Interviewer: The target is an FMN-binding protein from Lachnospiraceae: MYQDGEYTAIAVCEPDEDEDFTAYQLSVTVTIENDKIVALSNITGDGDSQNVSYIRRASEGTSKIKGVSAQILETGTLENIDTVSRATCSSKAILEACRNALDAAKVTQ

The starting nanobody, numbered sequentially along its chain, is: QVQLQESGGGLVQAGGSLRLSCAVSGITVSDLTLYWYRQAPGKQRELVAIITRSGITVYADSAKGRFTISRDNTKNTVYLQMDNLKPEDTAVYYCNARDEKDTYWGQGTQVTVSS

Computed backbone of the complex, before any changes:
Amino acid sequence: MYQDGEYTAIAVCEPDEDEDFTAYQLSVTVTIENDKIVALSNITGDGDSQNVSYIRRASEGTSKIKGVSAQILETGTLENIDTVSRATCSSKAILEACRNALDAAKVTQ
Amino acid sequence: QVQLQESGGGLVQAGGSLRLSCAVSGITVSDLTLYWYRQAPGKQRELVAIITRSGITVYADSAKGRFTISRDNTKNTVYLQMDNLKPEDTAVYYCNARDEKDTYWGQGTQVTVSS
């Protein structure tokens, strides 16, 4: 299904109707082995310090909340991943970047 | 039925320009996030550009400053304008679209940049 390798992909974190922040680009490097995500690295945004904090919270979580990275690596898939509270947009953008990487890796029939 | 069809590929000299088109049928292009991917011979496929439903555009580092993704809602078509082309831009270029439920792919169009 997926070609093994490292894939760097981007996504956009953009505000909902109720949110008041400037959309930003997010990048992730996804390592794929045997149809599974086995690593996430270089999860970076636009360099703004507030966005760095949101991305870190989304990817790593808190002492009480499992981050998106640990959830993904638990199964190696993007199924049933919960967004991280107070970093919902960054959580979704990380997931979208990972999906874009999987689409780059997808073996065509 | 949703279909994406790329066109506009061809042979171009280094430093030249080319515009790729992705004609979309079966769904309104403004309801989709649209992507351009490319795959060079012997290389992994890579994402090069995104245009979101709201019209925000972002680019991979390899494309920044040289490539422009855009859309024309009246023609239900997405474009990739490629300027200052380099031999390393030689690849099959794929249009990709996503709505909330599904992912759609075009068949690809070949771009060859000669030195």

Designer: All structures and binding effects here are computed estimates that experiments would have to confirm.

Interviewer: If the binder's Ile56→Arg were made, in CDR2, would binding suffer?

Designer: Yes, predicted binding suffers badly. Ile56 lies against the target's Val12 and Glu14, whereas with arginine no reliable complex emerges. A positive charge might seem to suit Glu14, but the hydrophobic fit against Val12 may matter more.

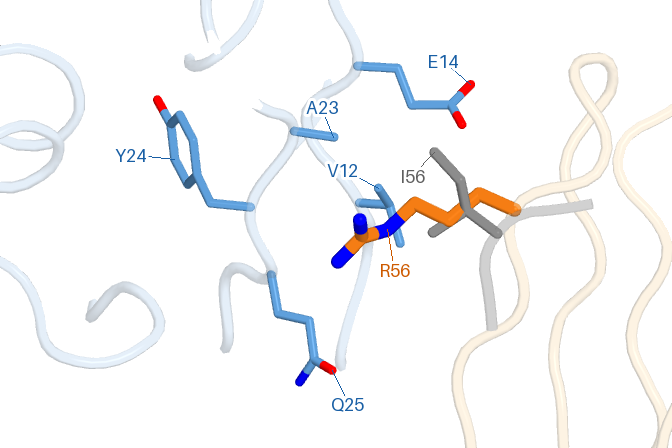
Ile56→Arg near the target's Val12 and Glu14, with the old side chain gray, the new one orange and target residues blue. Each close-up shows one of several predicted models, with close polar atoms joined by dashes; a bond that most other predictions lack is treated as absent in the text.

Interviewer: Would Val58→Gln in CDR2, with Arg98→Asp in CDR3, likely compromise the binder's hold?

Designer: Unlikely; the predicted hold stays about the same, but in a different pose. Val58 originally touches the target's Ile10, Val12 and Gln25, while Arg98 forms salt bridges with its Glu96 and Asp103. Now Gln58 meets the target's Ala39, Leu40 and Leu73, and Asp98 pairs with its Lys36. That says little about tolerance at the original site, and the starting design remains the incumbent.

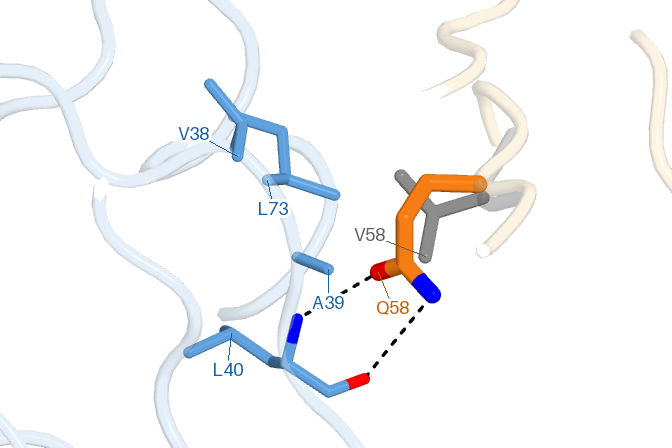
Val58→Gln near the target's Ala39, Leu40 and Leu73, with the old binder laid onto the new pose.

Interviewer: Does the variant with Ile50→Leu and Val58→Phe, both in CDR2, bind more tightly than the incumbent?

Designer: No; predicted binding is far weaker. Both original residues touch the target's Ile10, and the variant has no dependable placement. Phenylalanine may crowd that strand, though leucine's different branching could also contribute.

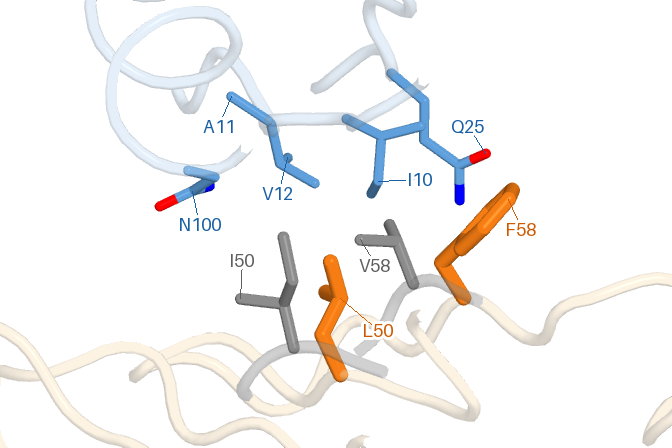
Ile50→Leu and Val58→Phe near the target's Ile10, Val12 and Gln25.

Interviewer: Would you expect Tyr59→Thr in CDR2, with Asn96→Arg in CDR3, to loosen the hold?

Designer: Yes, it loosens greatly in the prediction. Position 59 loses its backbone hydrogen bond to the target's Gln25. The binder's Asn96 only grazes the target's Asp103, while Arg96 forms a salt bridge there and hydrogen-bonds to Asn100. However, the binder's Arg98 loses those same interactions, so the arginines may be competing. Either mutation could be responsible.

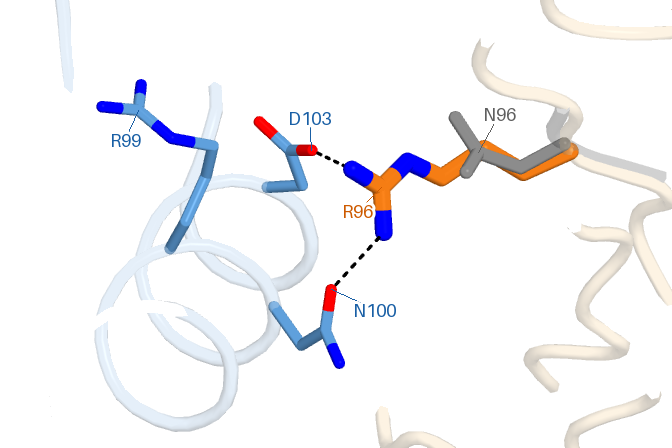
Asn96→Arg near the target's Asn100 and Asp103.

Interviewer: If Thr52→Ser were made in CDR2, would binding suffer?

Designer: Yes, severely, by the prediction. Thr52 rests against the target's Val12 and Glu14, and serine yields no trustworthy pose. The hydroxyl survives, so threonine's methyl group probably matters, either for packing or for shaping the loop.

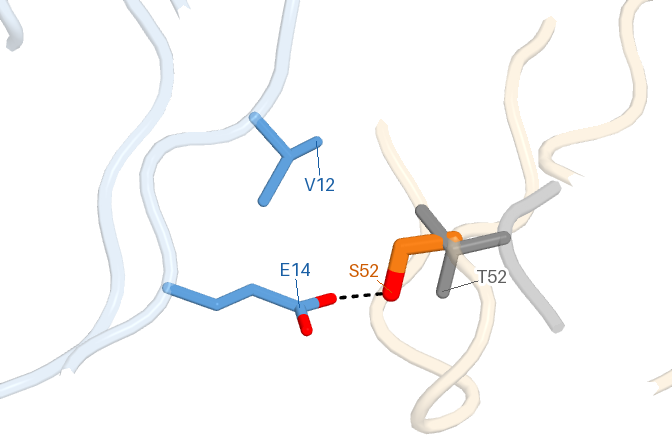
Thr52→Ser near the target's Val12 and Glu14.

Interviewer: Would Arg98→His likely compromise the hold?

Designer: Yes, the predicted loss is large. Histidine still touches the target's Arg99 but gives up the salt bridges to Glu96 and Asp103 and a hydrogen bond to Asn100. The binder's framework Tyr37 also loses contact with that helix. A shorter, mostly neutral side chain seems unable to span these acids.

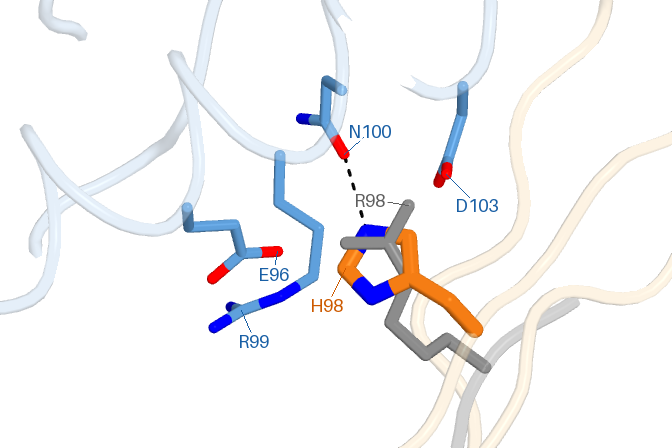
Arg98→His near the target's Glu96, Arg99, Asn100 and Asp103.

Interviewer: Does the variant with Tyr35→Arg in CDR1 and Val58→Ser bind more tightly than the incumbent?

Designer: Yes, it is predicted to, and it becomes the incumbent. Tyr35 hydrogen-bonds to the target's Glu96 and touches Asn100; arginine makes a salt bridge with Glu96 and adds a hydrogen bond to Asn100. Ser58 gives up the target's Ile10 and Val12 but hydrogen-bonds to Gln25, and the binder's Leu47 gains contact with the target's Ala9. Charge pairing plausibly helps, although neither mutation can take sole credit.

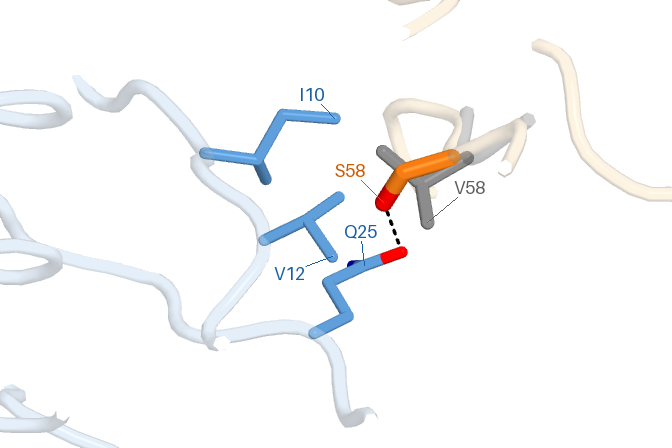
Val58→Ser near the target's Ile10, Val12 and Gln25.

Interviewer: Would you expect Arg98→Lys to loosen this incumbent's hold?

Designer: Yes, the modelled hold is far looser. Lysine keeps the salt bridge to the target's Asp103 but loses Glu96, Arg99 and Asn100. Charge alone appears insufficient: arginine's broad guanidinium group can engage more partners at once.

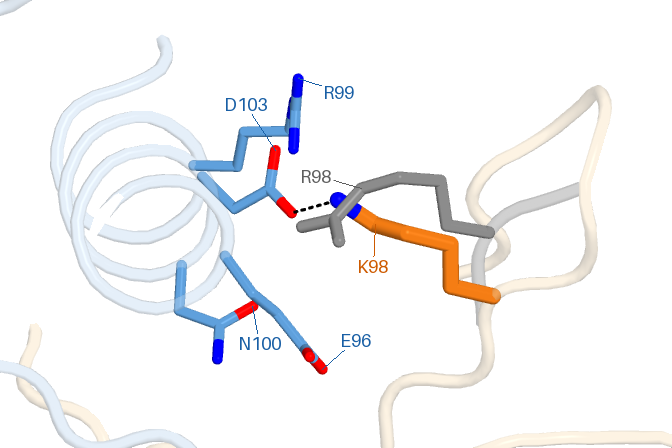
Arg98→Lys near the target's Glu96, Asn100 and Asp103.

Interviewer: If Ile50→Val were made, would binding suffer?

Designer: No, it is predicted to hold steady. Valine touches the target's Ile10 just as isoleucine does, so the extra carbon seems dispensable. With no gain, the incumbent keeps Ile50.

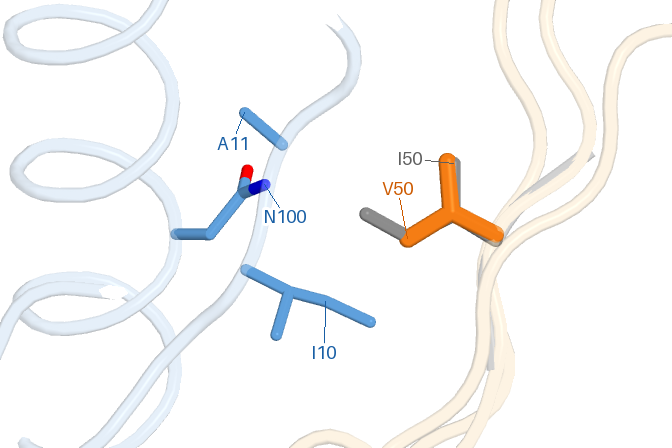
Ile50→Val near the target's Ile10.

Interviewer: Would Ser54→Gly in CDR2 likely compromise the hold?

Designer: Unlikely; the computed hold stays about the same. Serine's hydrogen bond to the target's Glu14 disappears, while the binder's Ile50 gains contact with the target's Ala11 and Val12. Either that compensates or the bond contributes little. Ser54 stays.

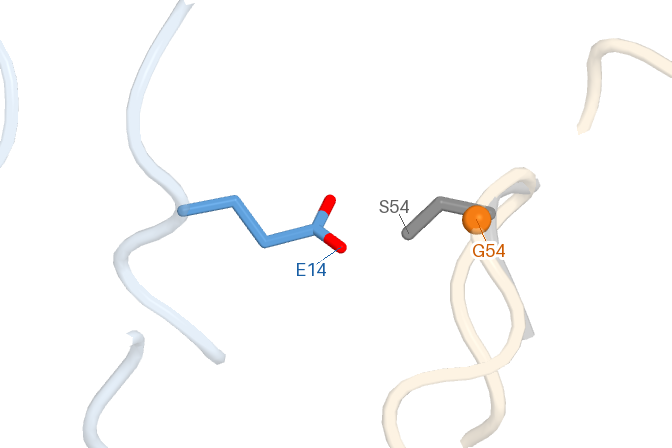
Ser54→Gly near the target's Glu14.

Interviewer: With Arg35 and Ser58 in place, does the Arg98→His variant bind more tightly than the incumbent?

Designer: No; predicted binding is much weaker. Here histidine hydrogen-bonds to the target's Glu96 and Arg99, but it forms no salt bridge and loses Asn100 and Asp103. Those new bonds apparently cannot replace arginine's charged network.

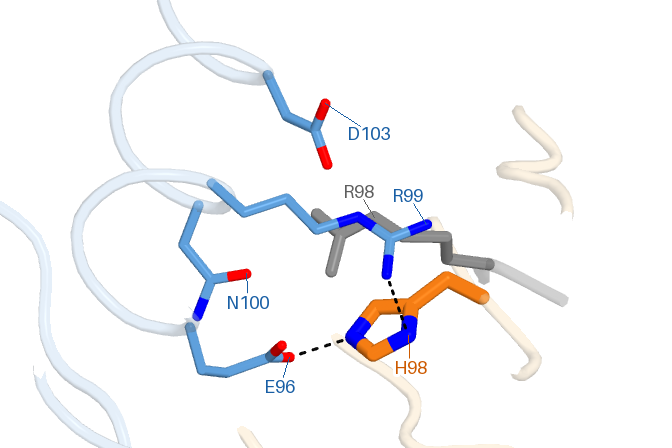
Arg98→His near the target's Glu96, Arg99 and Asp103.

Interviewer: Would you expect Ile56→Lys with Arg98→Glu to loosen the hold?

Designer: Yes, drastically in the prediction, with no convincing complex. Lysine replaces a hydrophobic contact with the target's Val12, and glutamate would put negative charge between its Glu96 and Asp103. Either could be enough.

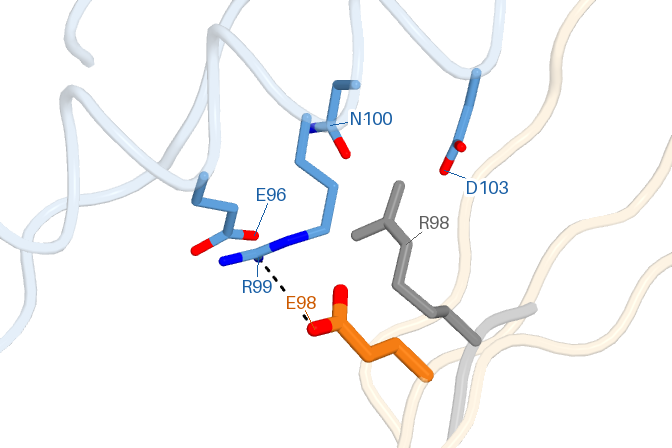
Arg98→Glu near the target's Glu96 and Asp103.

Interviewer: If Ser58→Ala were made, would binding suffer?

Designer: No, predicted binding actually improves, making this the incumbent. Alanine loses the hydrogen bond to the target's Gln25 but stays against it, and the binder's Ile56 now also reaches the target's Ala23. A small nonpolar group may let CDR2 settle without the cost of stripping water from a hydroxyl.

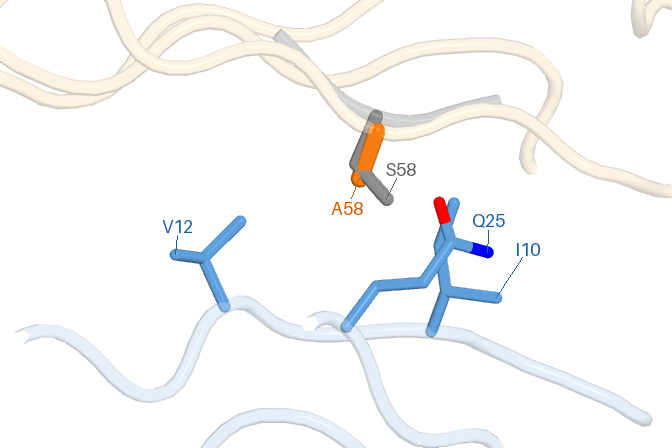
Ser58→Ala near the target's Ile10, Val12 and Gln25.

Interviewer: Would Thr52→Phe with Ser54→Asp likely compromise the hold?

Designer: Yes, the prediction is far worse and offers no credible pose. In the incumbent, both residues hydrogen-bond to the target's Glu14. Phenylalanine removes a hydroxyl and adds bulk beside the target's Val12, while aspartate could repel Glu14. Their effects cannot be separated.

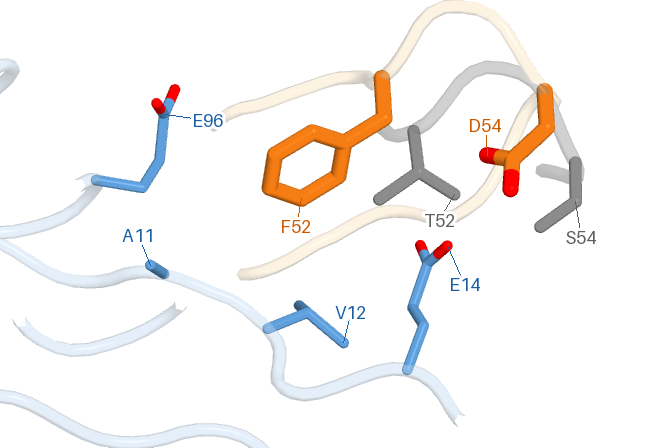
Thr52→Phe and Ser54→Asp near the target's Val12 and Glu14.

Interviewer: Does the variant with Ala58→Val and Arg98→Lys bind more tightly than the incumbent?

Designer: No; expected binding is far weaker, and the binder's placement is uncertain. Valine restores bulk beside the target's Gln25, and lysine replaces the arginine spanning its Glu96 and Asp103. Lysine alone was already very costly, so valine's share is unclear.

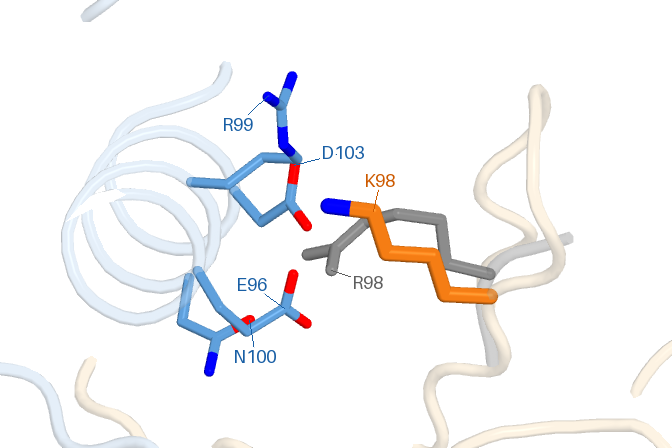
Arg98→Lys near the target's Glu96, Asn100 and Asp103.

Interviewer: Would you expect Tyr59→Phe to loosen the hold?

Designer: No, the predicted hold is essentially unchanged. The hydrogen bond to the target's Gln25 comes from the binder's backbone and survives, so tyrosine's hydroxyl seems unnecessary. The incumbent retains Tyr59.

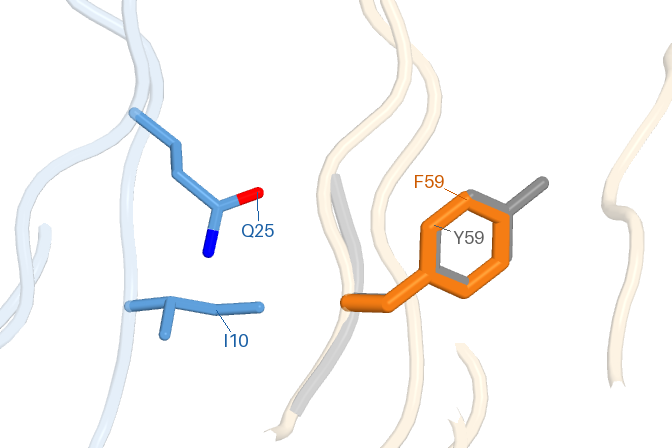
Tyr59→Phe near the target's Ile10 and Gln25.

Interviewer: If Arg53→Ile in CDR2 were combined with Arg98→Lys, would binding suffer?

Designer: Yes, predicted binding drops. Neither residue at 53 makes lasting contact with the target. Lys98 again keeps only the target's Asp103, and the binder's Arg35 switches its salt bridge from Glu96 to Asp103. Leaving Glu96 unpaired may be the cost, but the contacts don't explain why the drop is milder than in the other Lys98 variants.

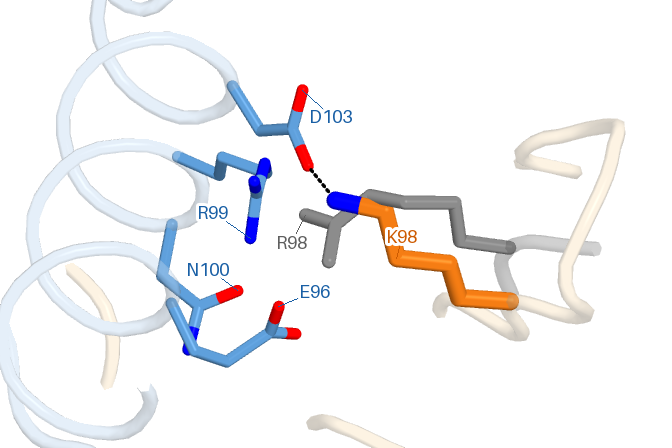
Arg98→Lys near the target's Glu96 and Asp103.

Interviewer: Would the binder's Asn96→Lys likely compromise the hold?

Designer: Yes, the predicted damage is large. Lysine turns a glancing contact with the target's Asp103 into a salt bridge. Yet the binder's Arg98 now lies close to the positive charge of the target's Arg99, and its framework Gln44 trades a hydrogen bond to the target's Glu6 backbone for one to Tyr7. As with arginine here, another long cation may disturb Arg98.

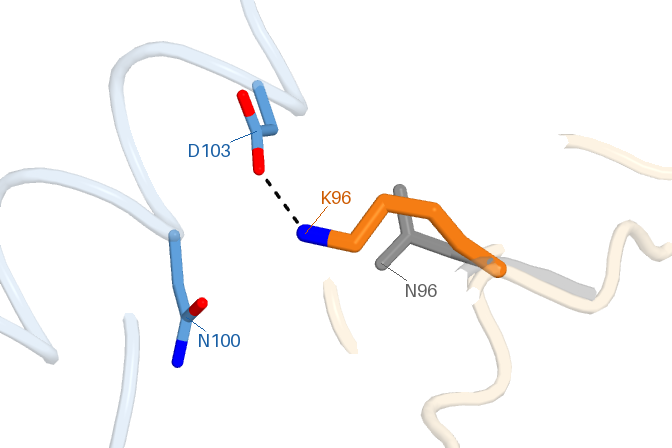
Asn96→Lys near the target's Asn100 and Asp103.

Interviewer: Does the variant with Arg35→Asn and Tyr59→Arg bind more tightly than the incumbent?

Designer: No; predicted binding is weaker. Arg59 preserves the backbone hydrogen bond to the target's Gln25, but the short Asn35 loses Glu96 and Asn100. The binder's Arg98 also sits near the like charge of the target's Arg99. The contacts point toward position 35, without isolating it.

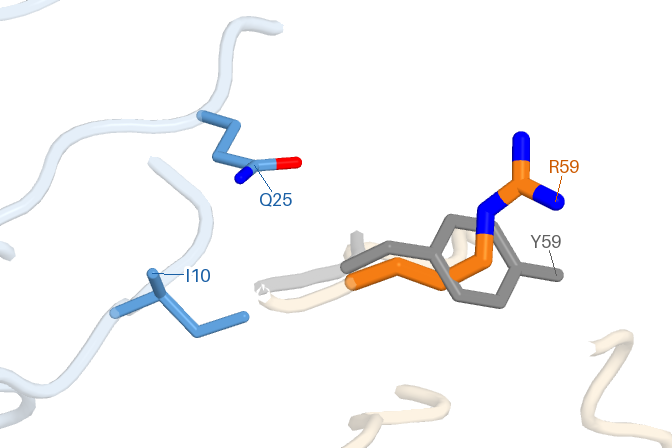
Tyr59→Arg near the target's Ile10 and Gln25.

Interviewer: Which design comes out best overall?

Designer: The one carrying Tyr35→Arg and Val58→Ala. Its predicted binding is far better than the starting design's, and its interface is modelled with confidence.

Its sequence is: QVQLQESGGGLVQAGGSLRLSCAVSGITVSDLTLRWYRQAPGKQRELVAIITRSGITAYADSAKGRFTISRDNTKNTVYLQMDNLKPEDTAVYYCNARDEKDTYWGQGTQVTVSS

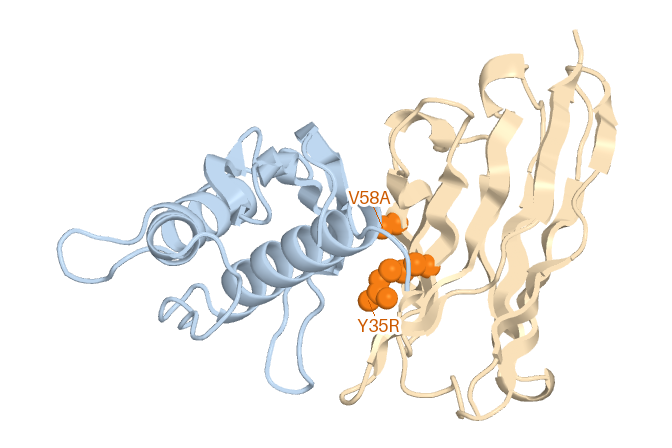
The whole final complex, with the target pale blue, the binder pale orange and the side chains that differ from the start as orange spheres.

Interviewer: What does this target want from a binder?

Designer: Against the target's helix, the predictions favor well-placed arginines. The binder's Arg98 spans Glu96, Asn100 and Asp103, and neither lysine nor histidine replaces it. Arg35 adds contacts with Glu96 and Asn100, though it is never varied alone. The binder's framework residues Tyr37, Gln44, Arg45, Leu47 and Trp105 also line the interface, but no variant tests them.

Against the target's strands, the predictions favor compact side chains: isoleucine or valine at binder position 50 beside Ile10, threonine at 52 and isoleucine at 56 beside Val12 and Glu14, and alanine at 58 beside Gln25. Position 54 tolerates glycine, and 59, which bonds through its backbone, accepts phenylalanine.

For this pose, they argue against long cations at binder positions 56 and 96 and against trimming Thr52. Less certainly, they disfavor bulky rings at 52 or 58 and acidic residues facing the target's acids. A new salt bridge is no guarantee of better predicted binding, especially when it unsettles the contacts already there.